Interviewer: A methionine on the target lies among aromatic and arginine side chains of the starting nanobody. The target is a helix-turn-helix transcriptional regulator from Bacillaceae.

Its sequence is: MVHYEPSSFHLIREIKRMMTEKEYYFLLRRKKKITHIEIAKHIGCSQSLISRYERGNSDMSKIKIEKYRSYIDQK

The nanobody starts as: DVQLQESGGGLVQAGGSLRLSCAASGSILSLDVVGWWRQAPGKEREFVARIFRGRAVRLADSVKGRFTISIDSAENTLALQMNRLKPEDTAVYYCFALRDELYWGQGTQVTVSS

Modelled complex:
Amino acid sequence: MVHYEPSSFHLIREIKRMMTEKEYYFLLRRKKKITHIEIAKHIGCSQSLISRYERGNSDMSKIKIEKYRSYIDQK
Amino acid sequence: DVQLQESGGGLVQAGGSLRLSCAASGSILSLDVVGWWRQAPGKEREFVARIFRGRAVRLADSVKGRFTISIDSAENTLALQMNRLKPEDTAVYYCFALRDELYWGQGTQVTVSS
Repeated sequence: MVHYEPSSFHLIREIKRMMTEKEYYFLLRRKKKITHIEIAKHIGCSQSLISRYERGNSDMSKIKIEKYRSYIDQK
Repeated sequence: DVQLQESGGGLVQAGGSLRLSCAASGSILSLDVVGWWRQAPGKEREFVARIFRGRAVRLADSVKGRFTISIDSAENTLALQMNRLKPEDTAVYYCFALRDELYWGQGTQVTVSS
């Protein structure tokens, strides 16, 4: 029998513990339904760069990563 | 909804091995995260292992070197191979999946006797 009804805050913390920051933001971006086009427009880069960054096939500058994460957090 | 069903639990002596399986109602490879949690009596749920987007494996420090997590795409199952089991591994093991929400199964009991 289930003893716990996990709250959304507890569940979010557990998800963060099992993921890297990059993995977390990928999932959060998709949950908030933020498209590659939308976020690429905000950052001033191509949507293919966002896609490759998220797949681990390319890196982005620290400034672009900060803008990417900040945009997702604030939406 | 994602439906998950665990199997393979049981009673085993310390030093032994068990293989857990988790069947999913849809394609496992379409899920963002699949993995295993466990809960021992009187303790909080504990992360064991997960696969992110069918590729990136992460295991808890307490099970590294002893447990292996894998996907069998042909059978559409997630597996947890547990070797060199210890009494402290005794717990109910839950398969979980993350897609739009976090889903988990009913759990399977693993009991490791000394």

How do they meet?

Designer: That methionine is Met18, numbering each chain sequentially rather than by an antibody scheme. Around it are the binder's framework Phe47, CDR2 Arg50 and Arg58, and CDR3 Phe96. Nearby, binder Phe52 covers target Glu23, Phe26 and Leu27, while binder Asp32 forms a salt bridge with target Arg30. These complexes are modelled, and every binding outcome is a prediction drawn from them, not a measurement.

Interviewer: With that design as the baseline, what does R50N+F52Y do in CDR2?

Designer: It ranks worse. Asparagine cannot reproduce Arg50's salt bridge to target Glu23, and tyrosine adds a hydroxyl to a ring in largely nonpolar surroundings. The variant cannot be placed reliably on the target, and neither mutation can be blamed individually.

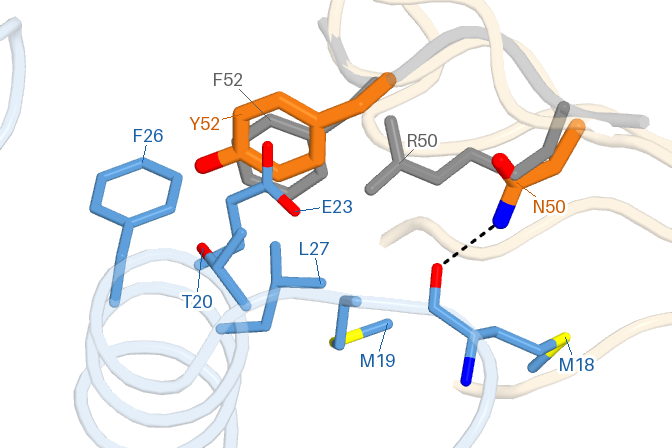
R50N+F52Y near target Met18, Glu23, Phe26 and Leu27, with old side chains gray, new ones orange and target residues blue. These views use one predicted model apiece and draw its polar contacts as dashes; the text goes by what most predictions agree on, which may be fewer bonds.

Interviewer: And F52V+R58K?

Designer: That is expected to be a weaker binder, with no dependable binding geometry. Valine offers much less surface than Phe52. Lysine keeps Arg58's charge, but may not copy its contact with target Met18 or its hydrogen bond to the Met19 backbone. Either could matter.

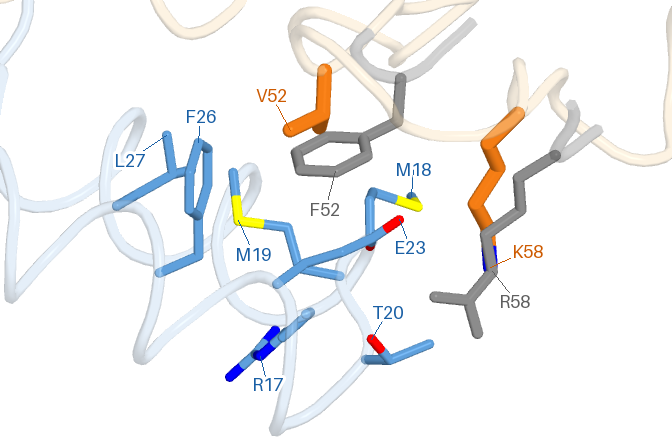
F52V+R58K beside target Met18, Met19, Glu23, Phe26 and Leu27.

Interviewer: What about F52L+R58Y?

Designer: The pair is predicted to be damaging, and its new contacts are uncertain. Leucine stays hydrophobic but gives up the flat ring against target Phe26, while tyrosine replaces a flexible, charged side chain beside target Met18. Their effects cannot be separated here.

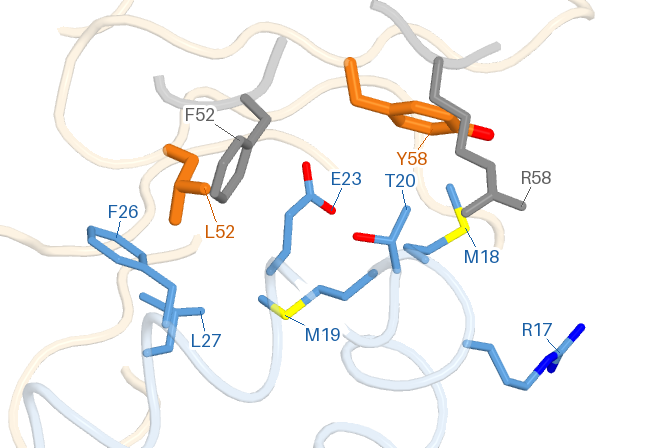
F52L+R58Y with target Met18, Met19, Glu23, Phe26 and Leu27.

Interviewer: How does R53S fare, next along CDR2?

Designer: The modelled interface deteriorates. Binder Arg53 lies against target Phe26, and arginine's long chain and flat, charged tip suit an aromatic neighbor. Serine probably cannot reach that far, though no trustworthy arrangement emerges to confirm it.

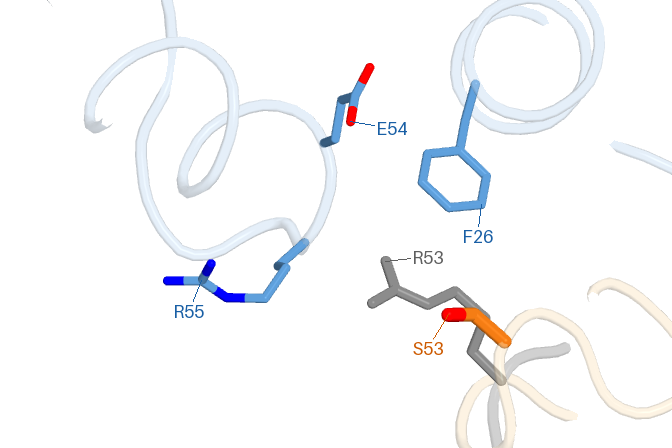
R53S near target Phe26, Glu54 and Arg55.

Interviewer: What happens with F52W?

Designer: It ranks about the same, so the starting design remains the baseline. The nanobody shifts, but tryptophan still covers target Glu23, Phe26 and Leu27. This patch seems to accept a larger aromatic ring without rewarding it.

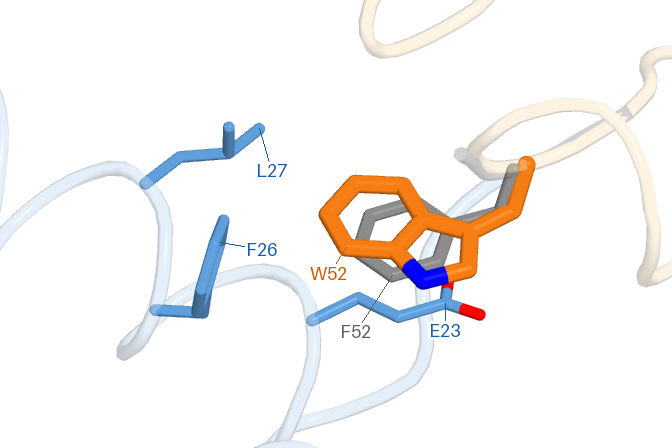
F52W against target Glu23, Phe26 and Leu27.

Interviewer: And F96V in CDR3?

Designer: It is predicted to be tolerated, without a gain worth keeping. Valine loses the ring's contact with target Met18, but binder Val33 and Trp37 now meet that methionine, and Trp37 also reaches target Arg17. Those neighbors may compensate.

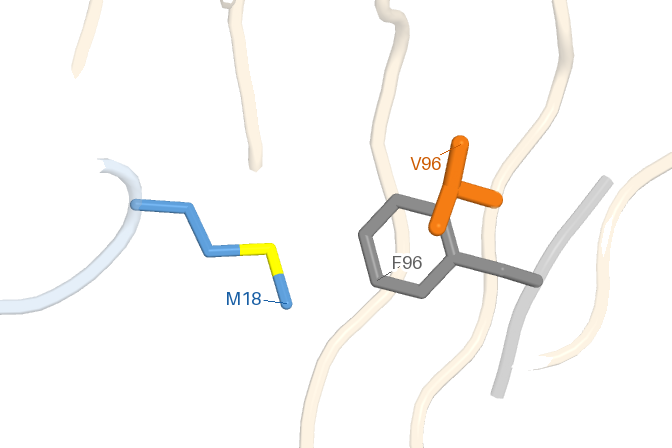
F96V beside target Met18.

Interviewer: What does D32Y do in CDR1?

Designer: The ranking hardly moves, and Asp32 stays. Tyrosine trades the salt bridge with target Arg30 for a hydrogen bond and rests against target Phe26, Leu27 and Arg30. Binder Leu98 also settles against target Leu27. Added packing plausibly offsets the lost charge pairing.

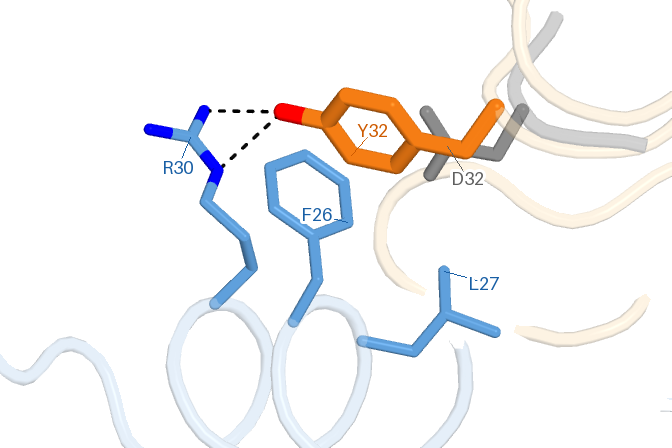
D32Y with target Phe26, Leu27 and Arg30.

Interviewer: How about L98I in CDR3?

Designer: This variant is expected to be a stronger binder and becomes the baseline. Leucine only grazes target Met19 and Leu27, whereas isoleucine sits against Leu27. Binder Val33 also reaches that leucine, and binder Arg58 gains a hydrogen bond to the target's Arg17 backbone. Isoleucine branches closer to the main chain, which may fit this hydrophobic surface better at the same size.

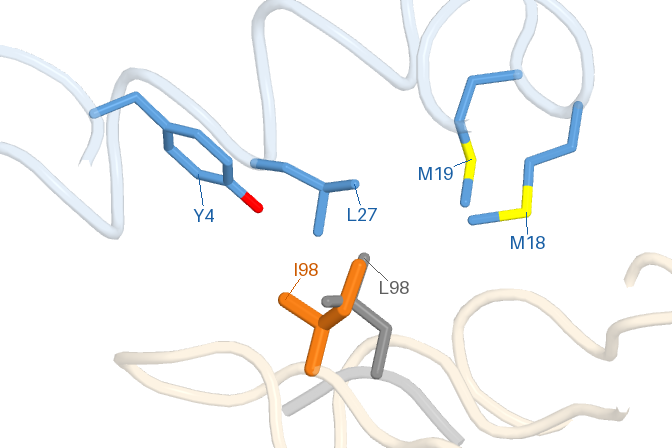
L98I among target Tyr4, Met18, Met19 and Leu27.

Interviewer: On that baseline, what does F52L do alone?

Designer: It ranks worse. Phe52 here touches target Met19, Glu23, Phe26 and Leu27, and with leucine the complex has no reliable arrangement. Since the mutation is now isolated, it suggests that this position needs a broad ring as well as hydrophobicity.

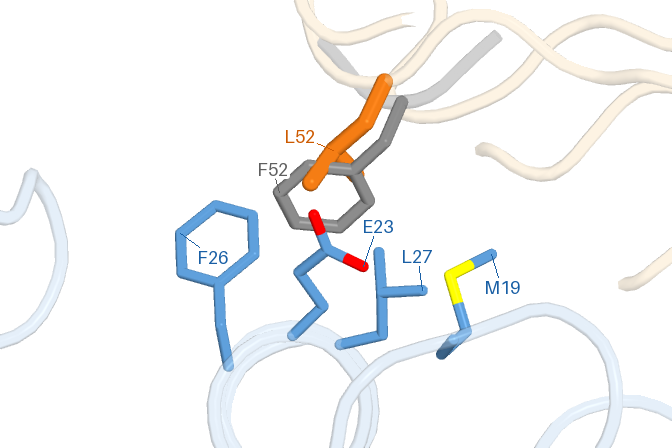
F52L beside target Met19, Glu23, Phe26 and Leu27.

Interviewer: And D100H in CDR3?

Designer: The modelled interface improves, so His100 joins Ile98 in the baseline. Aspartate merely brushes target Lys31, while histidine leans on target Arg30 and hydrogen-bonds to its backbone. Elsewhere, binder Asp32 reaches target Phe26, and binder Arg53 bonds to the target's Glu54 backbone. These gains apparently outweigh losing Arg58's bond to target Arg17 and bringing binder Arg99 near the similarly charged target Arg30.

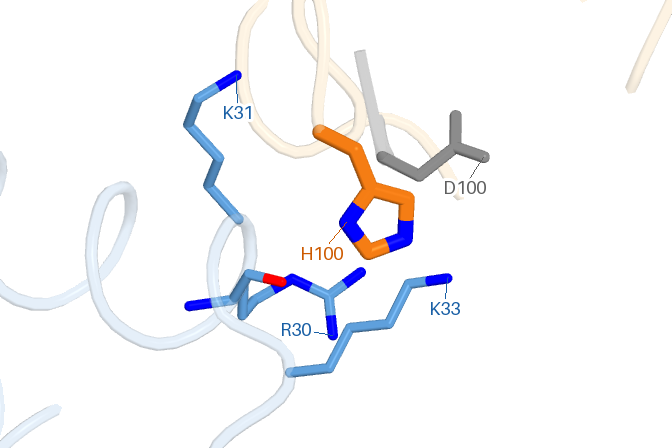
D100H near target Arg30, Lys31 and Lys33.

Interviewer: What comes of G54S in CDR2?

Designer: It ranks level with the baseline and is not kept. Neither glycine nor serine has a lasting contact with the target. Binder Leu102 loses touch with target Leu11, at no evident cost.

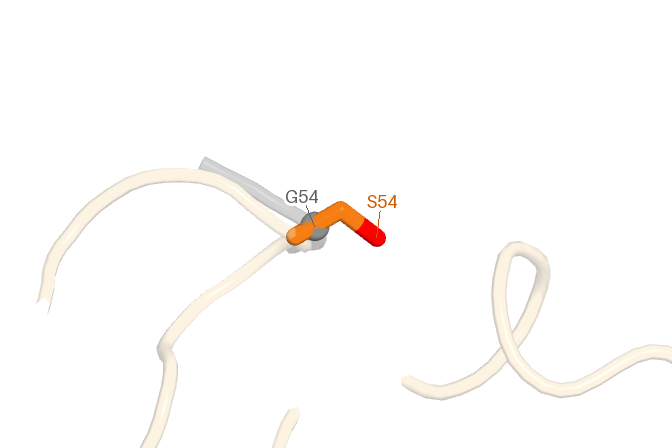
G54S, with no target residue close enough to draw.

Interviewer: What about the reversal, I98L?

Designer: Going back is predicted to be damaging. Isoleucine now spans target Ile15 and Leu27, but leucine keeps only Leu27. The nanobody shifts, its Asp32 loses packing against target Phe26 and Arg30, and its Arg53 loses the bond to target Glu54. The branching at position 98 may thus help seat the other loops.

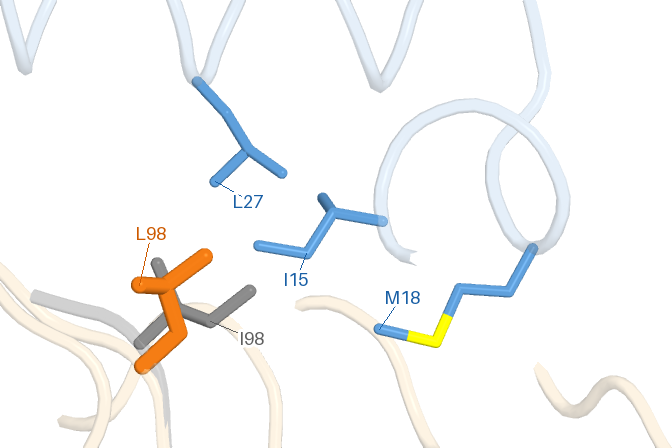
I98L with target Ile15, Met18 and Leu27.

Interviewer: How does R50T compare?

Designer: It is predicted to be tolerated, though Arg50 stays in the baseline. Threonine touches target Met18 but gives up arginine's hydrogen bond to that backbone and its salt bridge with target Glu23. In the shifted complex, binder Arg58 pairs with Glu23 instead, and binder Phe47 reaches target Glu14 and Ile15. The charge partner can apparently come from either arginine.

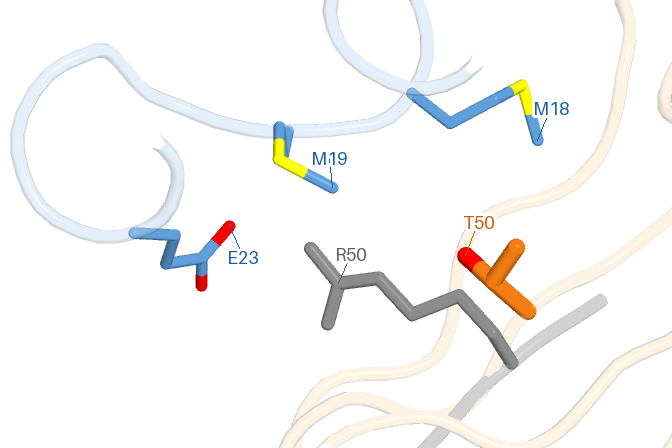
R50T beside target Met18, Met19 and Glu23.

Interviewer: And I98G?

Designer: That ranks far worse, and no credible binding geometry remains. Glycine removes the side chain spanning target Ile15 and Leu27, probably leaving a gap and making CDR3 more flexible.

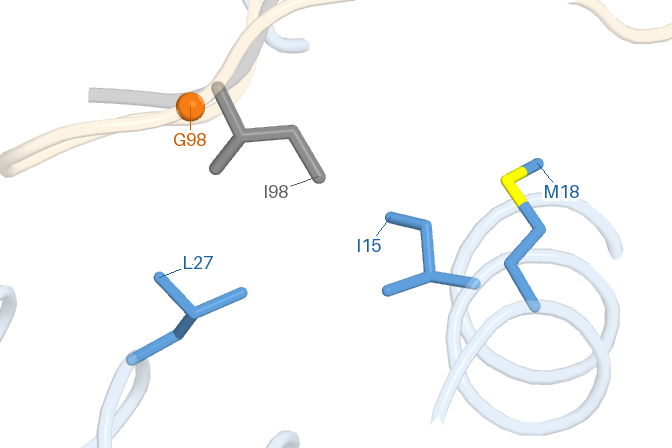
I98G near target Ile15, Met18 and Leu27.

Interviewer: What does I98M+Y103V do?

Designer: It is expected to be a weaker binder. Methionine keeps target Ile15 but exchanges Leu27 for Lys31 as the nanobody shifts. Binder position 103, also in CDR3, has no persistent target contact as tyrosine or valine. Losing Leu27 is a plausible cause, but an indirect effect of Y103V cannot be excluded.

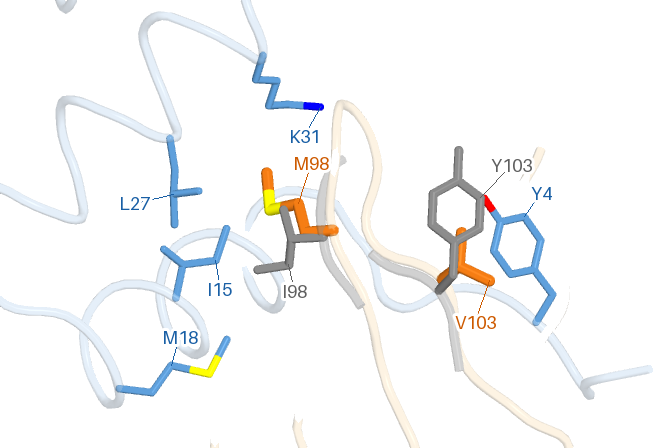
I98M+Y103V with target Tyr4, Ile15, Met18, Leu27 and Lys31.

Interviewer: How about R55M in CDR2?

Designer: The ranking is essentially unchanged, and so is the baseline. Binder Arg55 hydrogen-bonds to the backbone of the target's own Arg55, whereas methionine finds no regular partner. Gains elsewhere may compensate: binder Glu44 meets target His10, binder Arg50 rests on target Met18, and binder Arg58 bonds to the target's Arg17 backbone.

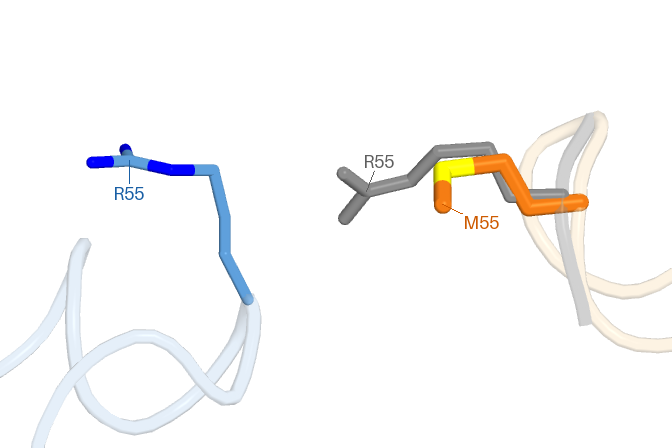
The binder's R55M beside target Arg55.

Interviewer: What happens with F52R?

Designer: The modelled interface deteriorates sharply, leaving the nanobody's placement unresolved. Although target Glu23 offers an opposite charge, Phe52 also covers target Phe26 and Leu27. Burying a charge against those nonpolar side chains is probably costly.

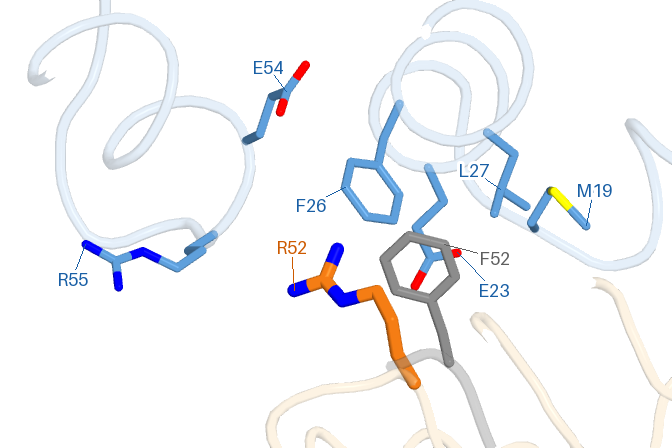
F52R among target Met19, Glu23, Phe26 and Leu27.

Interviewer: And D32E?

Designer: It ranks worse. Glutamate keeps aspartate's contacts with target Phe26, Leu27 and Arg30, including the salt bridge, so local contacts do not explain the result. Elsewhere, binder Phe52 gains target Met19, but binder Arg53 and His100 lose their bonds to the target backbone at Glu54 and Arg30. Those losses may be responsible.

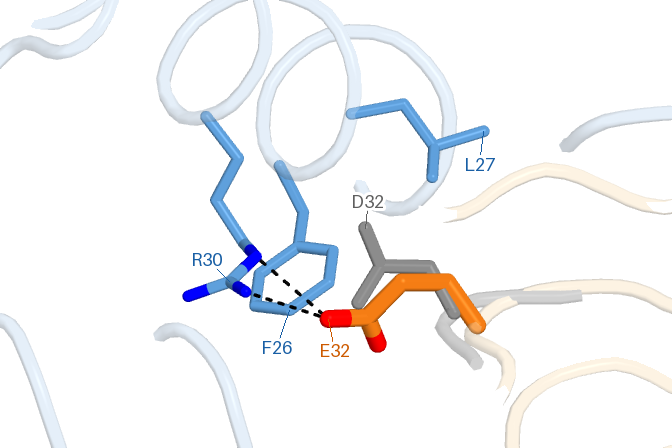
D32E against target Phe26, Leu27 and Arg30.

Interviewer: What does V33L+L102Y do?

Designer: The pair is predicted to be advantageous and is kept. In CDR1, position 33 moves from target Met19 and Leu27 to Met18. In CDR3, position 102 moves from target Pro6 and Leu11 to Ile15, which binder Ile98 releases. Binder Glu44 and Arg50 gain packing against target His10 and Met18, respectively. The larger side chains may cover this hydrophobic stretch better, but neither mutation can take the credit alone.

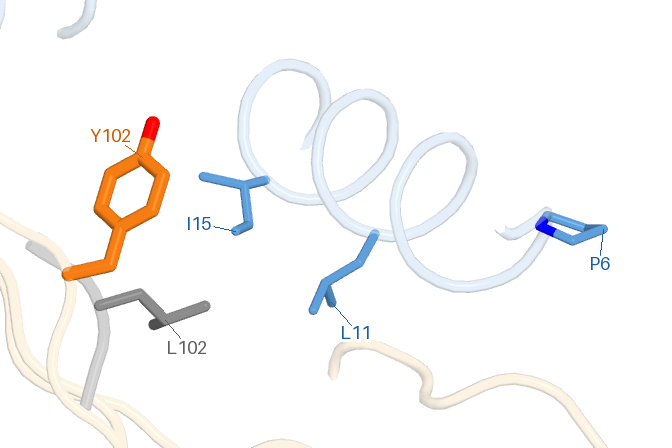
L102Y near target Pro6, Leu11 and Ile15.

Interviewer: Which design is best overall?

Designer: The one carrying V33L+L98I+D100H+L102Y. It ranks far better than the start, and its interface is predicted with confidence.

Its sequence is: DVQLQESGGGLVQAGGSLRLSCAASGSILSLDLVGWWRQAPGKEREFVARIFRGRAVRLADSVKGRFTISIDSAENTLALQMNRLKPEDTAVYYCFAIRHEYYWGQGTQVTVSS

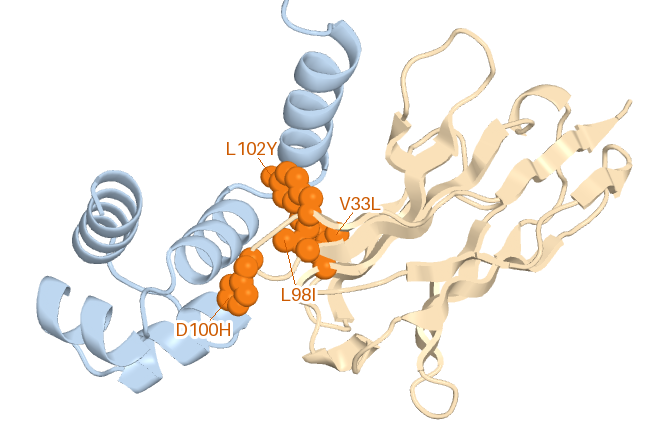
The whole final complex, with the target pale blue, the binder pale orange and the side chains changed by V33L+L98I+D100H+L102Y as orange spheres.

Interviewer: So what does this target want from a binder?

Designer: The predictions favor close hydrophobic cover with polar contacts around it. Target Met18 is enclosed by binder Leu33, Trp37, Phe47, Arg50, Arg58 and Phe96, while binder Tyr102 and Trp104 extend the cover to target Ile15 and Leu11. Leu33 and Tyr102 are supported only as a pair.

The clearest preferences face target Phe26 and Leu27: phenylalanine or tryptophan at binder position 52, isoleucine at 98, and arginine rather than serine at 53. Near target Arg30, the models favor histidine at binder position 100 and aspartate at 32, where tyrosine is also tolerated. Salt bridges join binder Arg50 to target Glu23 and binder Glu101 to target Lys31. Binder positions 50, 54, 55 and 96 each accept a substitution with little predicted change.

The things to avoid are a smaller aliphatic or positively charged residue at binder position 52, glycine or leucine at 98, and glutamate at 32. Even a conservative swap can be predicted to weaken binding here, apparently by disturbing how the neighboring loops meet the target.